Researcher: A tryptophan sits on a strand of our target, next to a helix bearing two phenylalanines. The protein is an SgcJ/EcaC family oxidoreductase from a Gemmatimonadales bacterium.

The target sequence: MQGGPEVKEFFERMTNDTMLNEAAWNAMDGGAFAAPFAAEADFVNIRGEHFRGRAAIAAGHAALFRTIYAGSTNRYNVEAVRLLRPEVALVSVHSRLEVPQGPFAGQHGARFSLILTEEAGRWEIAALHNTLEAVPGPPG

The starting minibinder, 64 residues long: SKEEIKKRIKELKVLLKSIGDEYFDVKRNNDINDPEVQARLRGLKRLGFPTAWEIIQLQEEADS

Predicted complex (target, then binder):
């Protein structure tokens, strides 16, 4: 682990609070969810669809919060942090999404990678690439 | 020496913990929409992220 558990904890606290704030998802607020993203950020979802820009990310999540993810909760766990440069970080996150109803009702795990960039004390998400955790195949 | 590097790493880890704790204390106890509070939070991040970077660099040096 780069820099040890103290560095991981610092990044986890900052990422959870300022970058991938669980509160924005749990409040169903697409704008707040998208706020930490760069204006022209790349967001790749679990199906490989590419969304470009903070506005598209906000609108897309607002729509999901009104439909298939209504009432859902999300928890994030930062699993790894690697500072590539003082102003560039690669962060690995595990998420657990709980959806109370609808076609995606249930618990879902995903892992995503973040590229964070910094200027003058302001960090933002330049890219997010999300991968749904595979489930085991049918029993035997 | 490796002993000196390890001592510096320990000092920086204490500093990093205190920066993070202050960040969340400021956030918890103040109006987040106040521009002066936002400036304090940015200042703490400007201290915290380079501190984290220095720990990483010193750890790599100690491990070489």
């Amino acid at each position: 682990m780069q820099g040890g558990p103290e560095v991981k904890e610092f990044f986890e606290r900052m990422t959870n609070d300022t970058m991938l704030n669980e509160a924005a998802w749990n409040a169903m607020d697409g704008g707040a969810f998208a706020a930490p993203f760069a204006a022209e950020a790349d967001f790749v979802n679990i199906r490989g669809e590419h969304f470009r820009g903070r506005a598209a990310i906000a609108a897309g999540h607002a729509a999901l919060f009104r439909t298939i993810y209504a009432g859902s909760t999300n928890r994030y766990n930062v699993e790894a942090v690697r500072l590539l440069r003082p102003e560039v970080a690669l962060v690995s996150v595990h998420s657990r999404l709980e959806v109370p109803q609808g076609p995606f009702a249930g618990q879902h795990g995903a892992r995503f990678s973040l590229i964070l960039t910094e200027e003058a004390g302001r960090w933002e998400i330049a890219a997010l690439h999300n991968t749904l955790e595979a489930v085991p195949g049918p029993p035997g | 020496s490796k002993e000196e590097i390890k001592k510096r790493i320990k000092e920086l880890k204490v500093l990093l913990k205190s920066i993070g704790d202050e960040y969340f204390d400021v956030k918890r106890n103040n109006d987040i929409n106040d521009p002066e509070v936002q400036a304090r939070l940015r200042g703490l991040k400007r201290l915290g992220f380079p501190t984290a970077w220095e720990i990483i660099q010193l750890q790599e040096e100690a491990d070489s």

Modeller: Every structure and outcome here is computed, not measured. That tryptophan is the target's W123, and the phenylalanines are F10 and F11. The binder meets them and their neighbours with two helices. Swapped positions are always the binder's, and the residues they touch are the target's. Each step starts from the working design, the best so far, and replaces it only if predicted to bind better.

Researcher: The first step swaps G to L at position 20, I to M at 32 and R to E at 42. G20 grazes F10, R13 and M14, I32 has no lasting contact, and R42 lies against R122. What happens to binding?

Modeller: It is predicted to strengthen, so this becomes the working design. L20 rests on E9, F10 and R13, while M32 stays clear and binder D21 loses its salt bridge to R13. Leucine probably fills space glycine left empty, and E42, though only brushing G121 and R122, ends a meeting of positive charges.

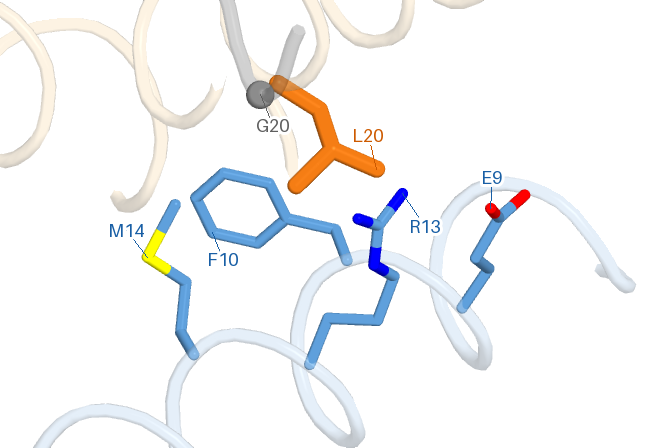
G to L at 20 near E9, F10, R13 and M14, with the old side chain gray, the new orange and target residues blue. Throughout, dashed lines are the polar contacts of just the one model drawn; a bond that most other predictions lack is treated as absent in the text.

Researcher: Next, L to D at 16, F to N at 49 and A to I at 52. L16 touches V7 and F10; F49 touches F10, F11, M14 and W123; A52 touches F10 and F11. Is binding raised, lowered or preserved?

Modeller: Sharply lowered in the prediction, with no reliable binding arrangement. Polar groups probably make poor partners for that greasy patch.

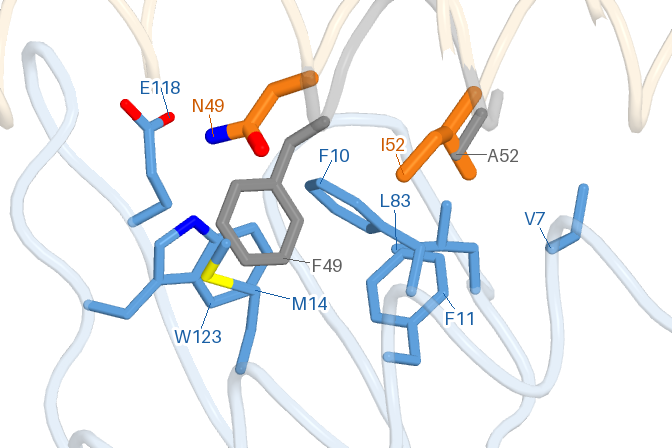
F to N at 49 and A to I at 52, overlaid near F10, F11 and W123.

Researcher: Take K to L at 27, F to Y at 49 and A to F at 52. K27 forms a salt bridge with D17, and the others sit on F10 and F11. Stronger or weaker?

Modeller: Far weaker, the model says, and it cannot place the binder with confidence. Leucine cannot pair with an acid, and the larger side chains may crowd the interface.

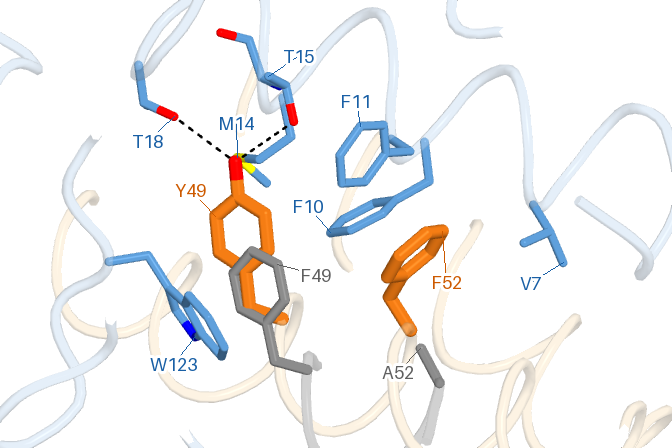
F to Y at 49 and A to F at 52 beside F10, F11 and W123.

Researcher: Do L to E at 16, L to M at 20 and K to S at 45 weaken binding? L16 covers V7 and F10, L20 meets E9, F10 and R13, and K45 lies on M14.

Modeller: Yes, a large loss is predicted. M20 adds M14, but E16 keeps only F10, S45 hardly reaches the target, and binder W53 leaves P86. An acid probably sits badly against a nonpolar ring.

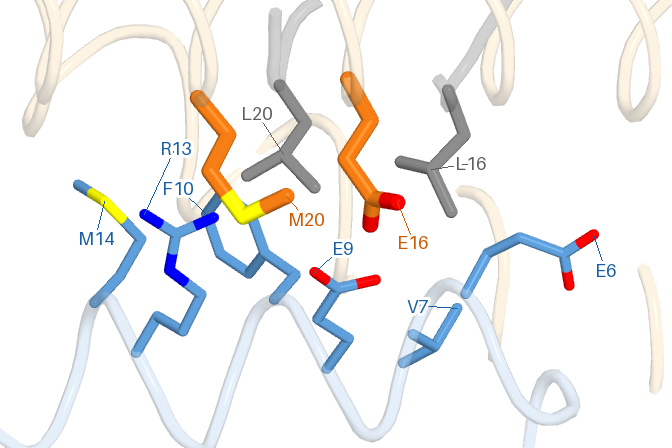
L to M at 20 and L to E at 16 around V7, F10 and R13.

Researcher: What would you expect from L to R at 16, L to Y at 20 and A to I at 52? All three old residues touch F10.

Modeller: Probably much weaker binding, with no trustworthy pose. Added charge and bulk around one ring may keep the helices from seating.

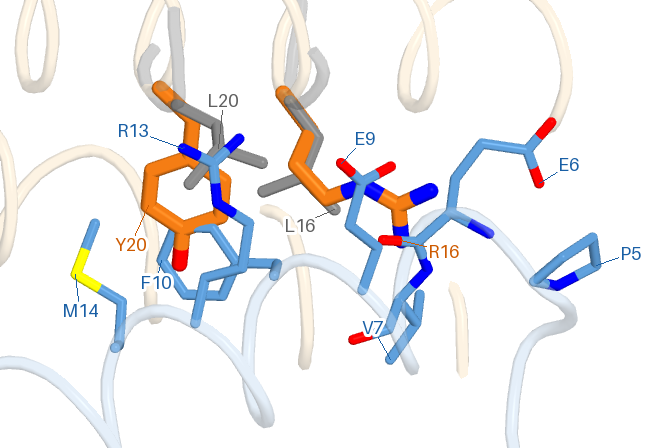
L to Y at 20 and L to R at 16, overlaid around V7, F10 and R13.

Researcher: Do Y to R at 23, K to Y at 27 and I to Q at 56 improve affinity? Y23 and K27 both bond to D17, and I56 touches Q2, V7 and L83.

Modeller: No, predicted affinity is far poorer. R23 and Q56 hydrogen-bond to the backbone of R13 and L83 respectively, while Y27 drifts free. Those bonds apparently cannot repay the lost hold on D17 and V7.

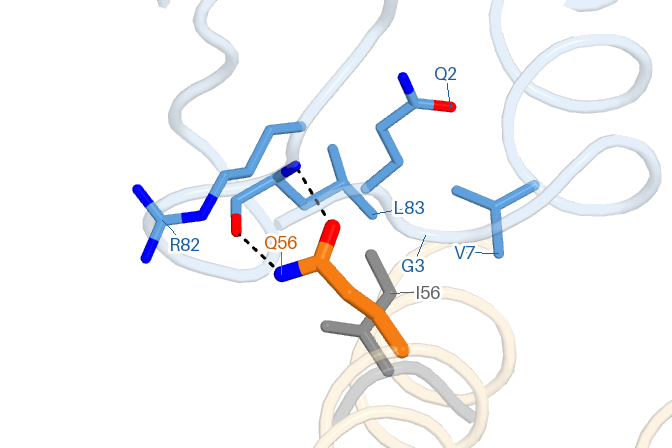
I to Q at 56 near Q2, V7 and L83.

Researcher: Now L to F at 20, F to Q at 24 and W to L at 53. L20 touches E9, F10 and R13; F24 spans R13, M14 and D17; W53 lies over L83, R85 and P86. What follows for binding?

Modeller: It is predicted to weaken. F20 keeps the same partners and L53 meets F11, L83 and W123. Q24 hydrogen-bonds to R13 but gives up M14 and D17, and binder K27 nears the like-charged R13. Either change could hurt.

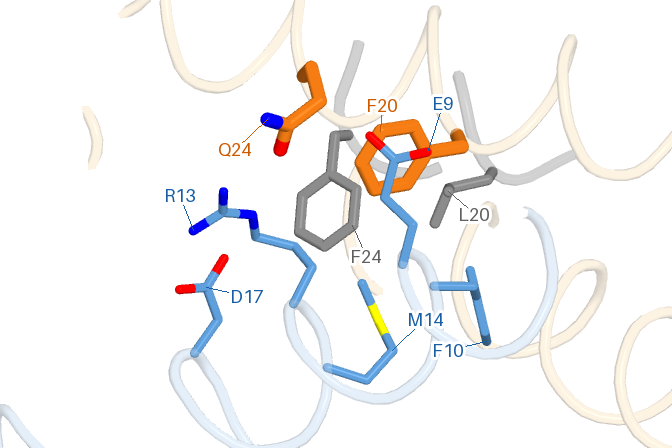
L to F at 20 and F to Q at 24 along F10, R13, M14 and D17.

Researcher: Then N to S at 33, R to N at 46 and W to V at 53. N33 has no regular partner, R46 touches G121, and W53 covers L83, R85 and P86. Does binding rise, fall or hold?

Modeller: It rises greatly in the prediction, giving a new working design. V53 settles against L83 and W123, and binder Q57 reaches L83. S33 stays clear and N46 skims G121 and R122. A compact side chain at 53 may let the helix seat closer, though no swap is tested alone.

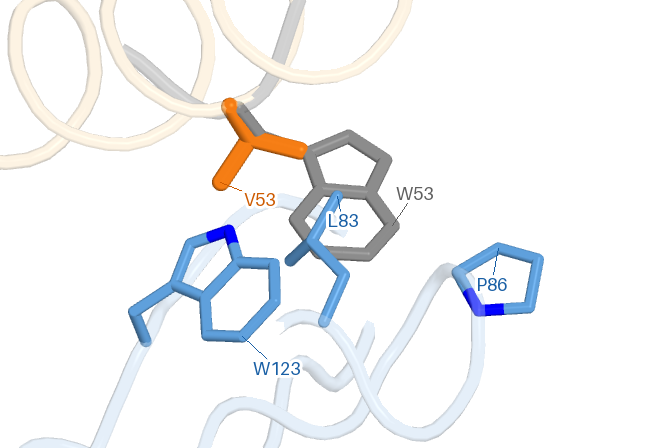
W to V at 53, overlaid beside L83, P86 and W123.

Researcher: Consider L to K at 16, F to Q at 49 and P to A at 50. L16 touches V7 and F10, while F49 and P50 both touch W123. A stronger or weaker binder?

Modeller: Much weaker by prediction, and the docking is uncertain. The likely cost is again polar groups facing the aromatic cluster.

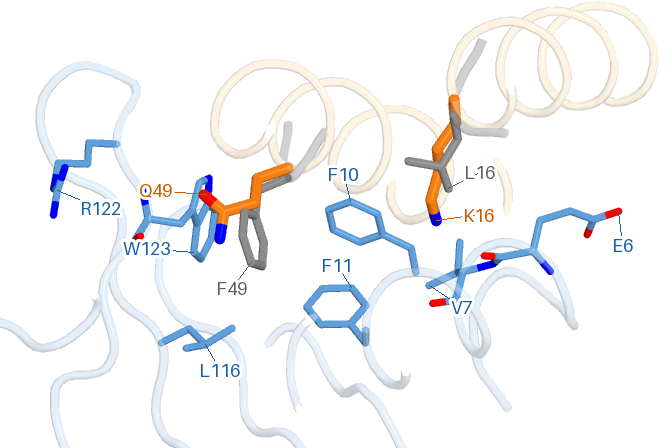
F to Q at 49 and L to K at 16, overlaid near F10, F11 and W123.

Researcher: Do L to N at 20, K to Y at 45 and E to N at 60 weaken it? L20 lies on E9, F10 and R13, K45 brushes M14 and P36, and E60 hydrogen-bonds to Q2.

Modeller: Yes, heavily, in the model. N20 bonds to the E6 backbone but leaves R13, Y45 meets M14 and T18, and N60 only grazes Q2. Asparagine probably covers F10 less well than leucine.

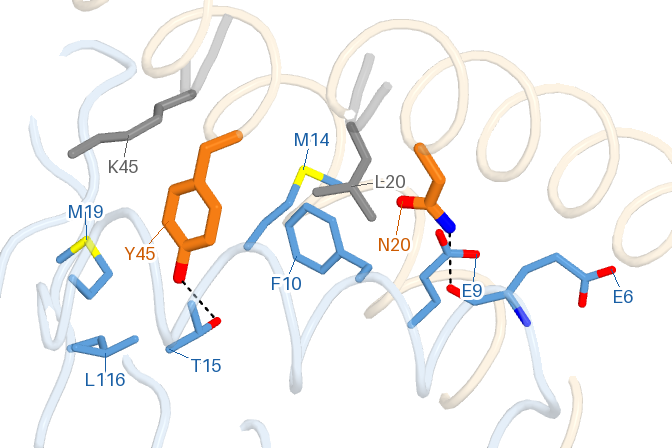
L to N at 20 and K to Y at 45 near E6, F10 and M14.

Researcher: What do you expect of F to Y at 24, F to M at 49 and A to S at 52? F24 spans R13, M14 and D17, and the other two share F10 and F11.

Modeller: Probably weaker binding. Y24 hydrogen-bonds to E9 and R13 but leaves M14 and D17, and S52 loses F10. M49 still meets F10, F11 and W123, so staying nonpolar may explain why the drop is milder than with N or Q there.

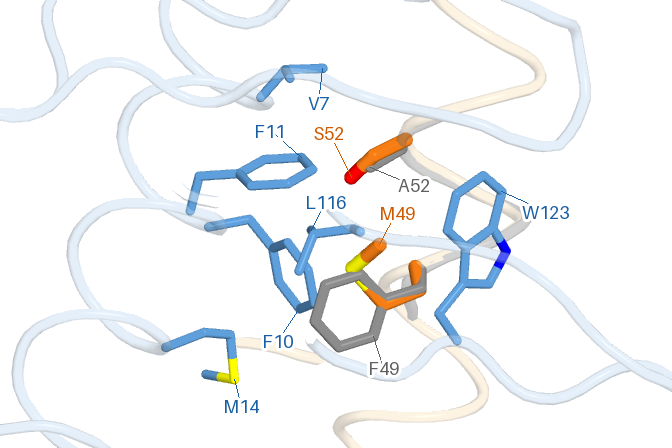
F to M at 49 and A to S at 52 against V7, F10, F11 and W123.

Researcher: Is affinity better with F to T at 24, K to L at 45 and P to N at 50? F24 covers R13, M14 and D17, K45 skims M14 and P36, and P50 touches W123.

Modeller: No, computed affinity is much poorer. T24 bonds to R13, N50 bonds to G121 and W123, and L45 meets M14 and T18. But binder Y23 loses its hydrogen bond to D17, and the loosened grip there may outweigh those gains.

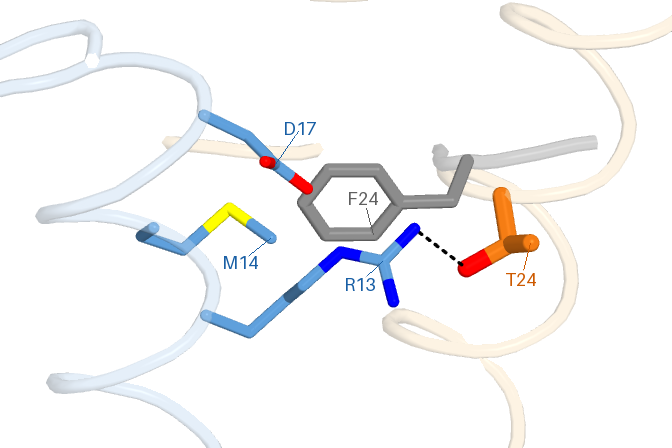
F to T at 24 beside R13, M14 and D17.

Researcher: Next come K to R at 27, E to W at 42 and V to Q at 53. K27 pairs with D17, E42 now pairs with R122, and V53 touches L83 and W123. What is the consequence?

Modeller: Far weaker predicted binding. R27 keeps its salt bridge, W42 cannot form one, and Q53 trades W123 for a bond to the P86 backbone. The last two are the likelier causes.

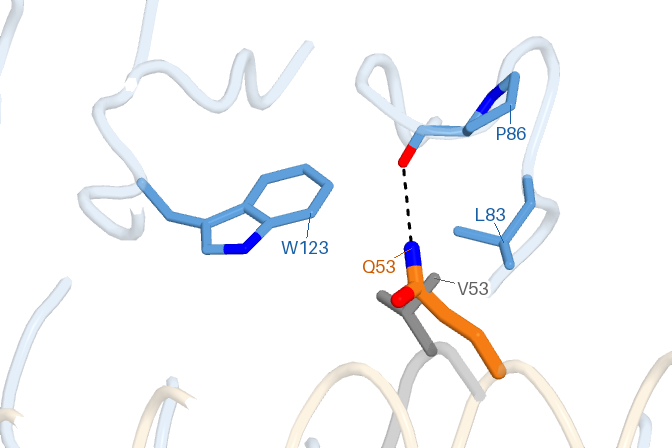
V to Q at 53 among L83, P86 and W123.

Researcher: Do F to D at 24, M to V at 32 and A to M at 52 raise, lower or preserve binding? F24 spans R13, M14 and D17, M32 touches A23, and A52 meets V7, F10 and F11.

Modeller: They are predicted to lower it greatly. D24 gains a salt bridge to R13 but loses the ring's packing, and V32 loses contact. M52 keeps its partners, yet binder V53 leaves W123 and I55 leaves G3, suggesting that bulk pries the helix away.

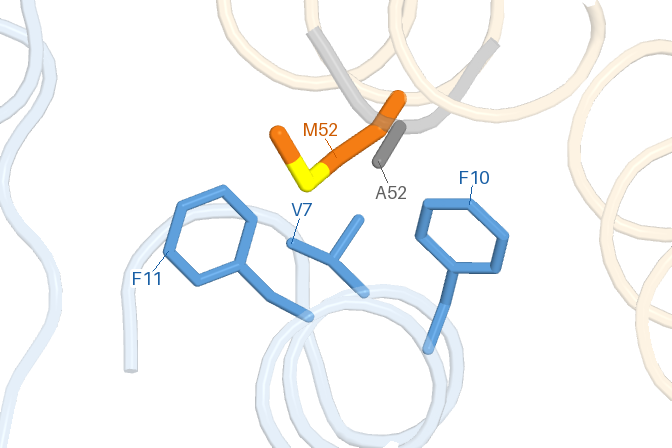
A to M at 52 against V7, F10 and F11.

Researcher: Take K to R at 45, P to E at 50 and E to Q at 60. K45 brushes M14 and P36, P50 rests on W123, and E60 bonds to Q2. Stronger or weaker?

Modeller: Stronger in the prediction, and it becomes the working design. E50 and Q60 make only faint contact, but R45 lies on M14, and both it and binder N46 hydrogen-bond to the W123 backbone. Binder F49 also reaches L116. Arginine's long reach and several donors plausibly help secure the strand.

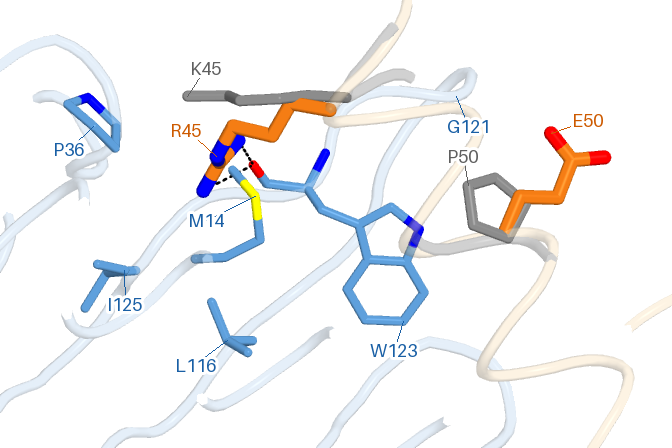
K to R at 45 and P to E at 50 near M14 and W123.

Researcher: Do L to Y at 16, F to G at 24 and R to W at 45 weaken binding? L16 touches V7 and F10, F24 touches R13 and D17, and R45 bonds to W123.

Modeller: Yes, the predicted loss is large, and no dependable pose emerges. Glycine offers no side chain for packing, and tryptophan probably cannot reproduce arginine's bond.

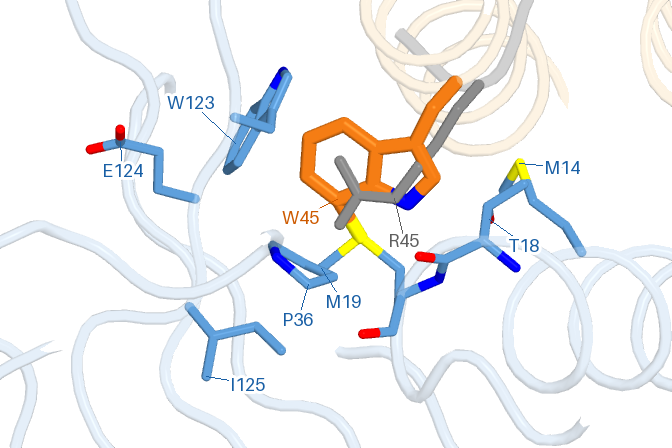
R to W at 45 near M14, T18 and W123.

Researcher: What would L to Y at 16, E to Q at 50 and A to V at 52 do? L16 covers V7 and F10, E50 skims W123, and A52 touches V7.

Modeller: Probably weaken binding a great deal. Y16 exchanges V7 for E6, V52 adds F10 and F11, and Q50 changes little. Binder L20 leaves E9 and F10, and R45 loses its backbone bond, so extra bulk seems to shift the whole fit.

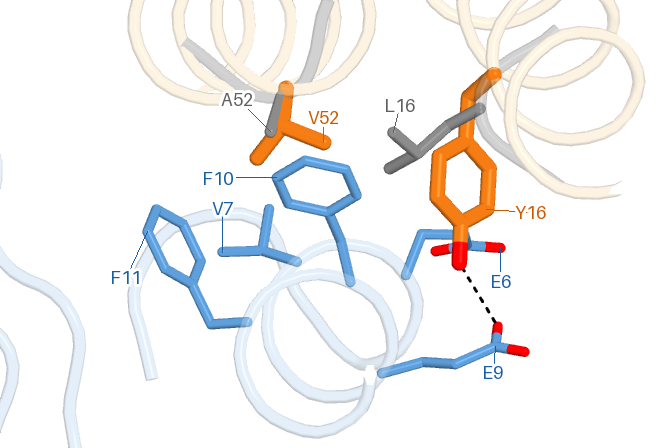
L to Y at 16 and A to V at 52 around V7, F10 and F11.

Researcher: Do F to Y at 24, E to K at 42 and V to I at 53 give better affinity? F24 touches R13 and D17, E42 pairs with R122, and V53 meets L83 and W123.

Modeller: No, far poorer predicted affinity. Y24 adds M14 and I53 keeps its partners, but K42 puts a positive charge beside R122, a likely penalty. Binder Y23 also leaves D17, and L20 leaves F10.

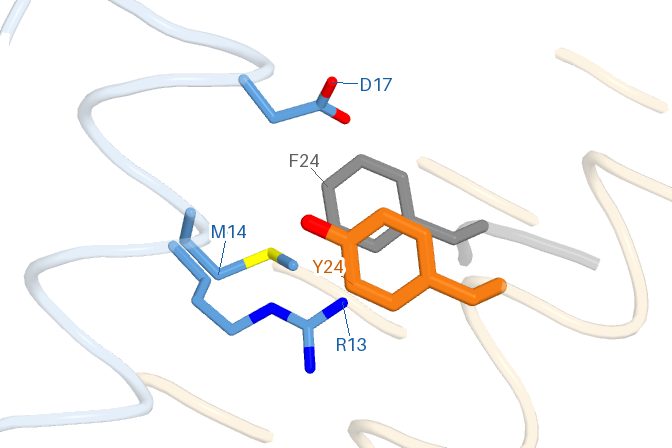
F to Y at 24 beside R13, M14 and D17.

Researcher: Now M to Q at 32, E to R at 42 and A to W at 52. M32 has no lasting contact here, E42 pairs with R122, and A52 touches V7. What happens to binding?

Modeller: It is predicted to become much weaker, with no convincing placement. Repulsion from R122 and a large ring in alanine's space are both plausible causes.

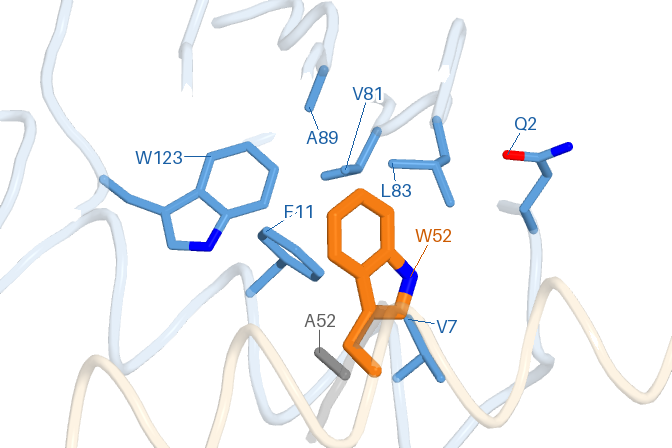
A to W at 52 near V7, F11 and W123.

Researcher: Which design comes out best, and what does this target want?

Modeller: The best carries L20, M32, S33, E42, R45, N46, E50, V53 and Q60. It has a confidently modelled interface and is predicted to bind far better than the start.

Its sequence: SKEEIKKRIKELKVLLKSILDEYFDVKRNNDMSDPEVQARLEGLRNLGFETAVEIIQLQQEADS

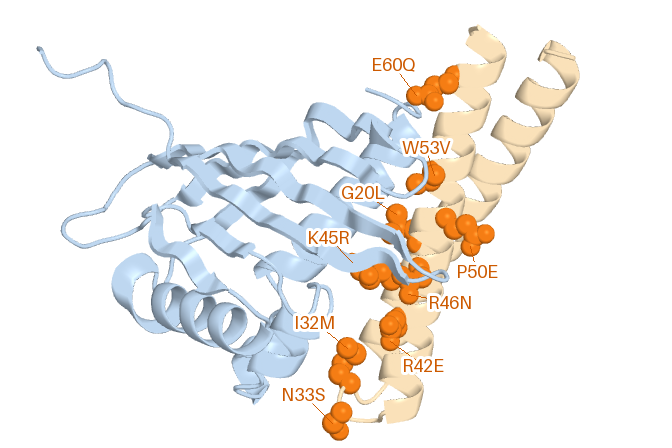
The final complex, target pale blue and binder pale orange, with side chains that differ from the start as orange spheres.

Modeller: The predictions favor a snug nonpolar centre. Binder L16 and L20 cover F10, F49 sits among F10, F11, L116 and W123, a small A52 meets V7, and V53 and I56 lie on L83. Around it, they favor F24 across R13 and D17, Y23 and K27 bonding to D17, an acid at 42 facing R122, and donors at 45 and 46 for the W123 backbone.

They disfavor polar residues at 16, 20 or 49, bulk at 52, positive charge at 42, and giving up packing for a new hydrogen bond. Since swaps always come in groups, each preference for a single position remains an inference.